The starting design is a 77-residue minibinder that lays two helices against a largely helical, acidic face of a bacterial acyl carrier protein.

Target sequence: MAVFEDVRDVVVEQLSVDADAVKLDSKIVEDLGADSLDVVELIMALEDKFDVEIPDSDAEKLLTIKDVVDYIEKL

Starting design: SMLMKKIEEAEETAIQVLITILMRAKRRGKPDVMKQAREVDPKLMALQARKEEGTEELLEQLEAVIAEAEEVKKLVN

Predicted complex (target, then binder):
Amino acid sequence: MAVFEDVRDVVVEQLSVDADAVKLDSKIVEDLGADSLDVVELIMALEDKFDVEIPDSDAEKLLTIKDVVDYIEKL
Amino acid sequence: SMLMKKIEEAEETAIQVLITILMRAKRRGKPDVMKQAREVDPKLMALQARKEEGTEELLEQLEAVIAEAEEVKKLVN
Repeated sequence: MAVFEDVRDVVVEQLSVDADAVKLDSKIVEDLGADSLDVVELIMALEDKFDVEIPDSDAEKLLTIKDVVDYIEKL
Repeated sequence: SMLMKKIEEAEETAIQVLITILMRAKRRGKPDVMKQAREVDPKLMALQARKEEGTEELLEQLEAVIAEAEEVKKLVN
């Protein structure tokens, strides 16, 4: 759960969305209104938050908040 | 419906291709490629707004966006 809360905080900051709008099943583009650049900037903010590098081959698959949380939890 | 599933899959593919392009271009310092990818993005967003139309024409337009994105991706392969 702490990973979700950390991810939510980054998403709220990067996308300027309400915390209540961010759920595990939220689609980052379709539900949270991000375009592709917003997603890339979000991924880079997540890299900074969690001190990791996310290869482009993994980054392209991070389409929902759950995808992001699951990815970070496996590190 | 099958057509709606194809539209959703095409949309997802377009998003994935653009993310890959933008990640590579930003990390490699290729602003010209960033600019080209940024020109494709609004076309995708406009088609996403029409997704509920569920038409063959919409699917064809999404496939054209994918093809355009794949051409840009060649610049960062």

None of these binders has been made or assayed, so every structure and outcome described here is a prediction.

Helix 1 of the binder supplies most of the interface. Its Ile15, Ile19, Leu22 and Met23 cover a nonpolar patch that includes target Val29, Leu37, Val39, Val40, Ile43 and Ala59, while its Arg24 and Arg27 form salt bridges with target Asp56 and Glu47. From helix 2, Asp41 hydrogen-bonds to target Ser36, Met45 rests on target Val29 and Asp35, and Lys51 pairs with target Glu30. Each round mutates the parent, meaning the best design so far.

## Round 1: Q16F, R27K and K51I

Together, Q16F, R27K and K51I rank far lower than the parent. Phe16 still touches target Glu60 and Leu63. Lys27 keeps the arginine's salt bridge to target Glu47 and its hydrogen bond to the Ile54 backbone, and also reaches Met44. Ile51, however, gives up the salt bridge to target Glu30. Elsewhere, binder Glu12 leaves target Leu63, and binder Ile19 shifts from target Ala59 and Glu60 toward Ser36 and Val40. The lost ion pair and altered packing may both matter, but no single mutation can be blamed.

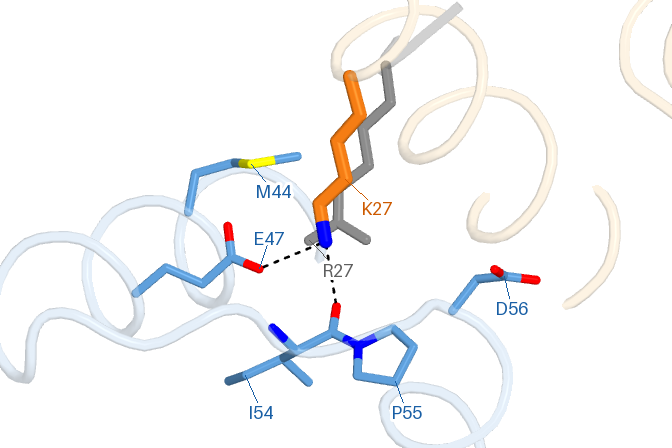
R27K, with the old side chain in gray, the new one in orange, and target residues including Met44, Glu47 and Ile54 in blue. Throughout, dashed lines are the polar contacts of just the one model drawn; the description keeps to bonds found in a majority of the models.

## Round 2: M23I

M23I is predicted to diminish binding. Methionine reaches target Val40, Ile43 and Ala59, whereas isoleucine keeps only Val40 of these and meets Asp56. Other contacts also lapse, including the salt bridge from binder Lys51 to target Glu30. A shorter, branched side chain apparently fits this patch less well, even though it is nonpolar.

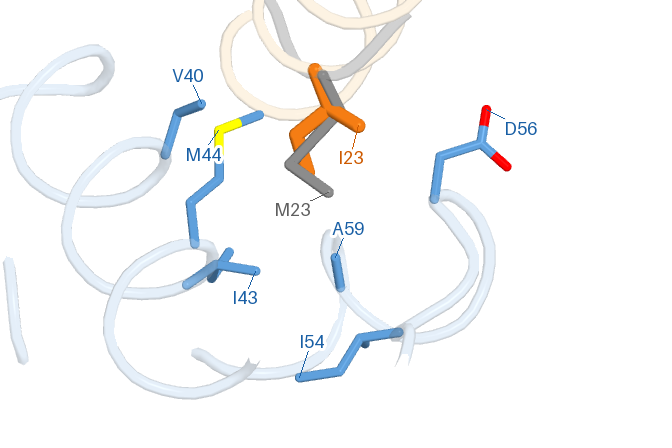
M23I among target Val40, Ile43, Asp56 and Ala59.

## Round 3: K26R

The predicted effect of K26R is negative. Both side chains are positively charged and both lie against target Met44, so the contacts do not explain the difference.

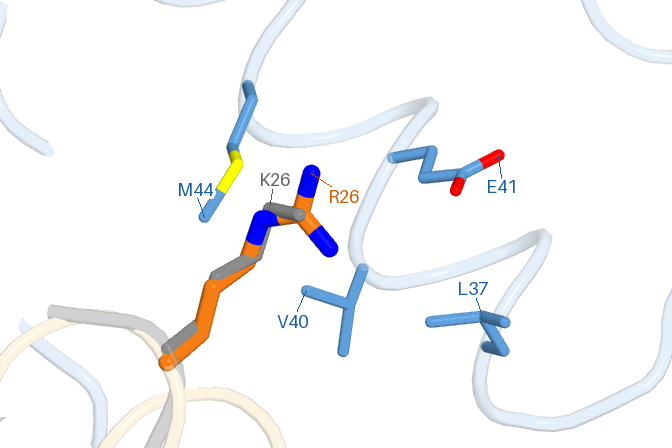
K26R near target Val40, Glu41 and Met44.

## Round 4: E11D

E11D leaves the ranking about level, and the parent stays. Aspartate loses the glutamate's packing against target Glu30 but remains near that like charge, which binder Glu8 now approaches too. Shortening the acid presumably does little to relieve any repulsion.

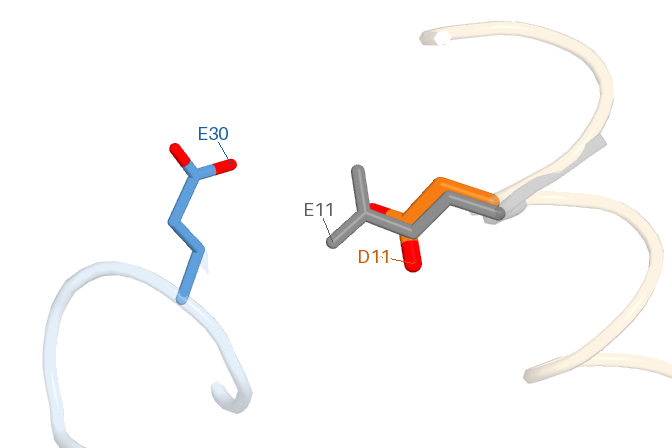
E11D beside target Glu30.

## Round 5: E11R

Reversing the charge with E11R has an essentially neutral predicted effect and is not adopted. Arg11 turns the like-charge encounter with target Glu30 into a salt bridge, and binder Glu8 pairs with target Lys27. Yet Arg11 also sits near that positive lysine, and binder Lys51 loses its own bridge to Glu30. The gains and losses may simply cancel.

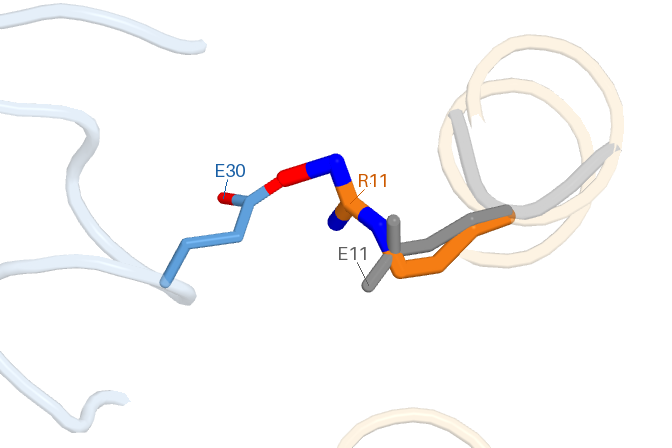
E11R beside target Glu30.

## Round 6: A14G

With A14G the design ranks higher and becomes the parent. Neither alanine nor glycine makes a lasting contact with the target, although binder Gln48 now settles against target Glu30. Glycine usually destabilizes a helix, so the benefit is probably indirect: removing the methyl group may let the binder's helices adjust.

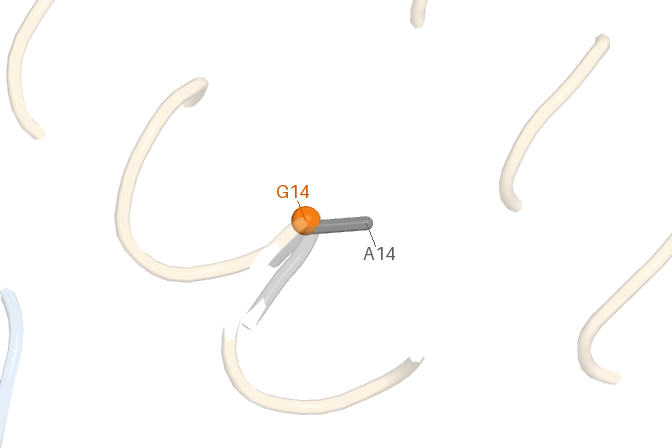
A14G, with no target residue near enough to be drawn.

## Round 7: E12L, I19K and K26L

The combination of E12L, I19K and K26L has a strongly negative predicted effect. The variant cannot be placed reliably on the target, so its contacts are unknown. In the parent, Glu12 touches target Leu63, Lys26 touches target Met44, and Ile19 lies on target Val39, Ala59 and Glu60. Putting a charge at central position 19 is a plausible cause, but this round does not isolate it.

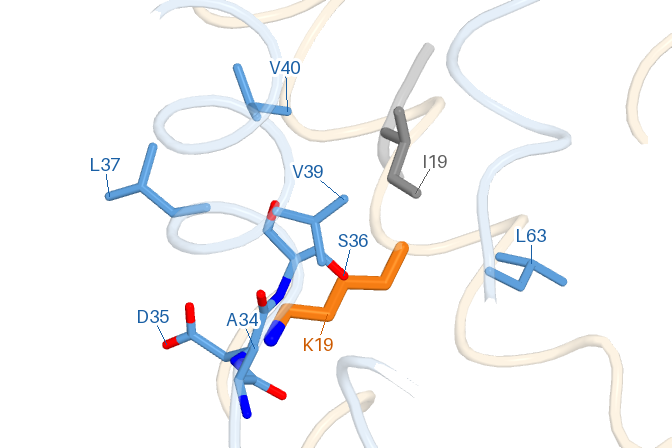
I19K, with the variant laid onto the parent's pose, near target Ser36, Val39, Val40 and Leu63.

## Round 8: I19E

On its own, I19E is predicted to diminish binding sharply. Again no dependable bound arrangement emerges. Glutamate in the isoleucine's place would have to shed water against target Val39 and Ala59 while approaching the like charge of Glu60, which suggests that this position needs a nonpolar side chain.

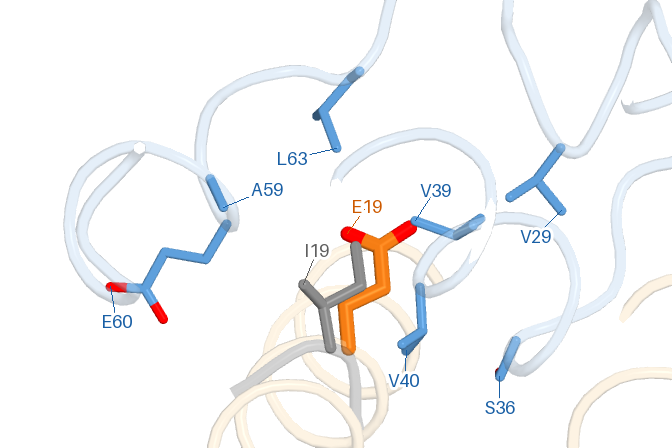
I19E with target Val39, Val40, Ala59 and Glu60.

## Round 9: M23Q

The M23Q variant ranks far lower. Glutamine hydrogen-bonds to the backbone of target Ile54 and touches Asp56, but abandons the methionine's contacts with Val40, Ile43 and Ala59. Binder Ile19 also parts from target Ala59 and Glu60. The new hydrogen bond seems a poor exchange for nonpolar packing, and both replacements of Met23 point to the value of reaching target Ile43 and Ala59.

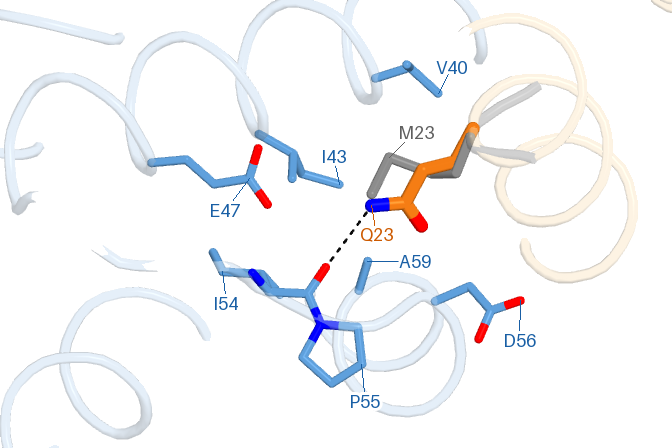
M23Q among target Val40, Ile43, Ile54, Asp56 and Ala59.

## Round 10: M45R

For M45R, the predicted effect is large and negative. Arginine stays against target Asp35 and hydrogen-bonds to the Ala34 backbone, but no longer covers Val29. Binder Leu18 loses target Ser36, and binder Asp41 loses both its packing against target Asp35 and its hydrogen bond to the Ser36 backbone. A positive charge might seem suited to an acidic neighbor, yet here it appears to disturb an existing network.

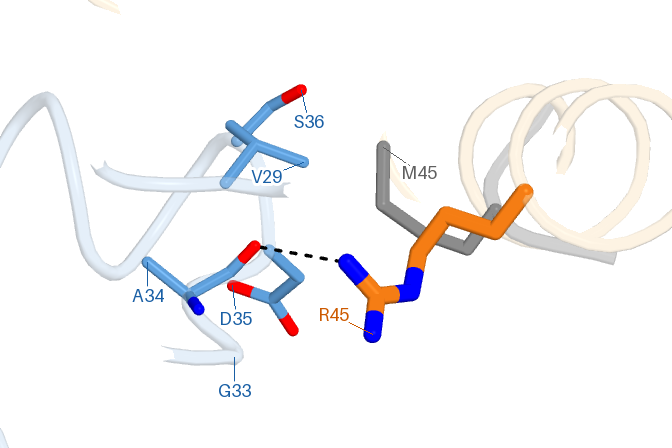
M45R near target Val29, Ala34, Asp35 and Ser36.

## Round 11: L22M

L22M is predicted to boost binding, and it joins A14G in the parent. Methionine touches the same target residues as leucine: Ser36, Leu37 and Val40. Its flexible, unbranched chain may follow that surface more closely, though the contacts alone do not show why it is favored.

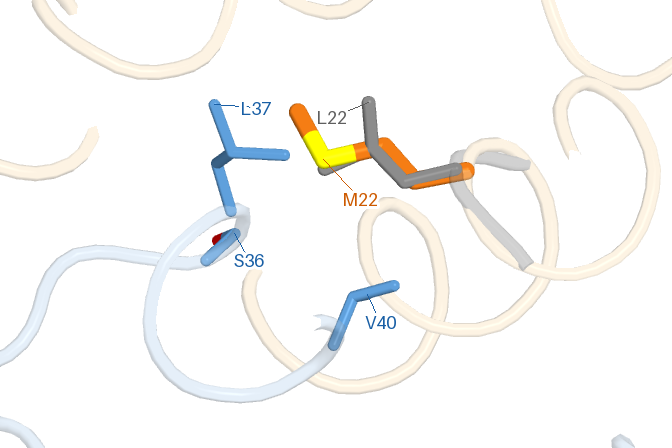
L22M against target Ser36, Leu37 and Val40.

## Round 12: R38D

R38D ranks lower than the new parent. Arginine lies against target Leu37, whereas the short aspartate loses that contact and brings a negative charge near target Asp35. Among other shifts, binder Asp41 loses a hydrogen bond to the target's Leu37 backbone. Lost packing and charge repulsion probably both contribute.

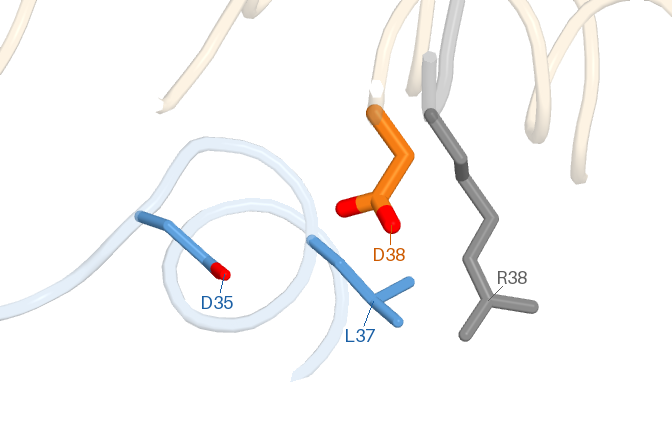
R38D near target Asp35 and Leu37.

## Round 13: E11I, I15L and Q48L

The joint predicted effect of E11I, I15L and Q48L is positive, and all three pass into the parent. Ile11 has no persistent target contact, but the mutation removes an acid from beside target Glu30. Leu15 and Leu48 keep their predecessors' contacts with target Val29 and Glu30, respectively. Binder Met34 gains target Leu37, while binder Gln16, Leu18 and Ile19 loosen from target Leu63, Ser36 and Ala59. Reduced repulsion or leucine's preference for helices could help, but the mutations' contributions cannot be separated.

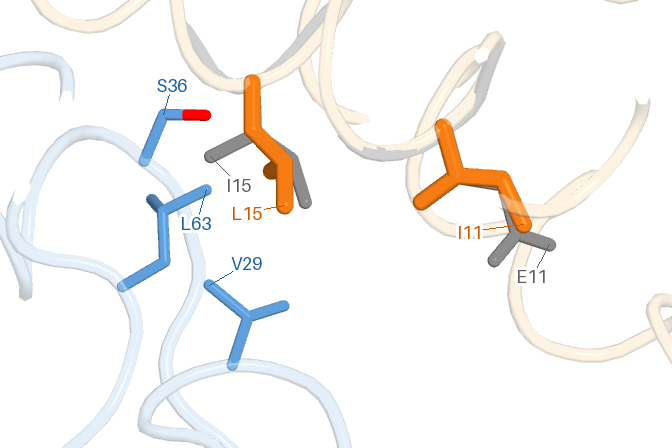
I15L and E11I with target Val29, Ser36 and Leu63.

## Round 14: E12D

Predicted binding is about unchanged by E12D, so the parent keeps Glu12. Aspartate preserves the contact with target Leu63, and its new proximity to the like charge of target Glu30 seems to cost little.

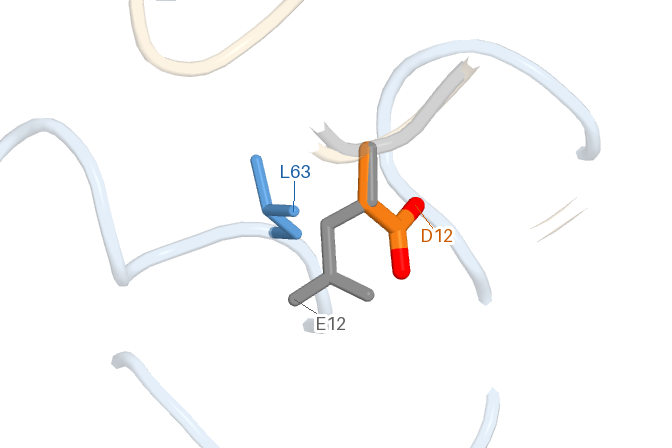
E12D beside target Leu63.

## Round 15: M45S

Shortening the side chain with M45S is predicted to diminish binding. Serine loses the methionine's contacts with target Val29 and Asp35 and makes no stable ones of its own. Like arginine, it gives up Val29, which supports a role for nonpolar reach at this position.

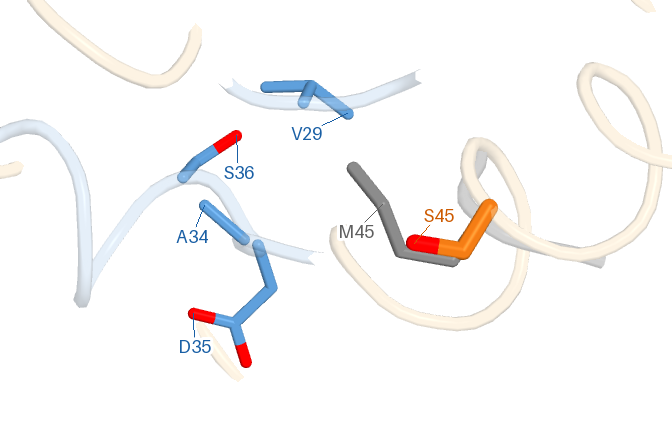
M45S near target Val29, Ala34, Asp35 and Ser36.

## Round 16: L18F

With L18F, the design ranks far lower and the parent is retained. Leucine and phenylalanine both only graze target Ser36, but binder Met34 loses target Leu37, and binder Asp41 no longer packs against Ser36. The bulky ring may displace helix 2, harming the interface indirectly.

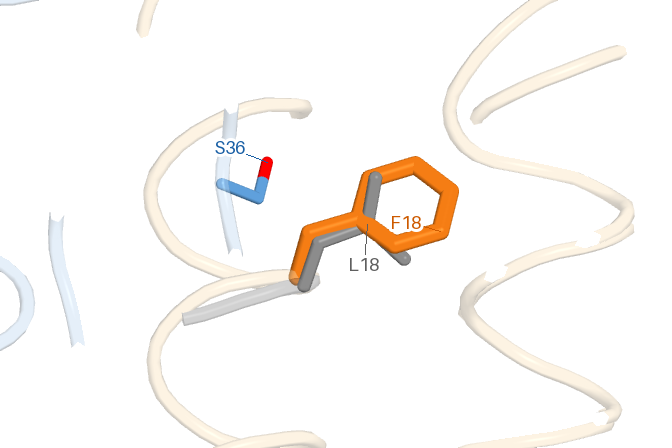
L18F beside target Ser36.

## The resulting design

The best design is the parent from round 13, carrying E11I, A14G, I15L, L22M and Q48L. It ranks far higher than the starting design, and its interface is predicted with confidence.

Final sequence: SMLMKKIEEAIETGLQVLITIMMRAKRRGKPDVMKQAREVDPKLMALLARKEEGTEELLEQLEAVIAEAEEVKKLVN

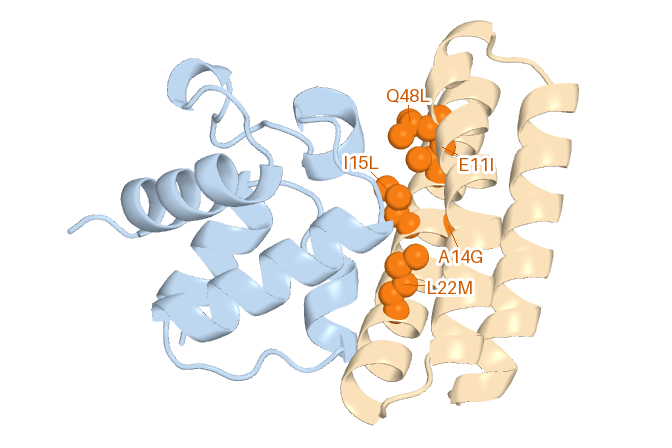
The final complex, with the target in pale blue, the binder in pale orange, and side chains that differ from the start as orange spheres.

## What the target wants from a binder

The predictions favor a nonpolar center built largely from flexible side chains. Binder Ile19 covers target Val39, Met22 lies on target Ser36 and Leu37, Met23 reaches target Val40, Ile43 and Ala59, and Met45 spans target Val29 and Asp35. They also favor glycine at binder position 14 and, as a group, Ile11, Leu15 and Leu48.

Around this center, the favored design pairs binder Arg24, Arg27 and Lys51 with target Asp56, Glu47 and Glu30, and hydrogen-bonds binder Thr20 and Asp41 to target Glu60 and Ser36, although no round isolates these positions. Lysine is preferred to arginine at binder position 26, and arginine to aspartate at 38.

The predictions argue against charge at binder position 19, a branched or polar replacement at 23, a charged or small polar residue at 45, and phenylalanine's bulk at 18. On this surface, they favor keeping nonpolar packing over trading it for a new hydrogen bond.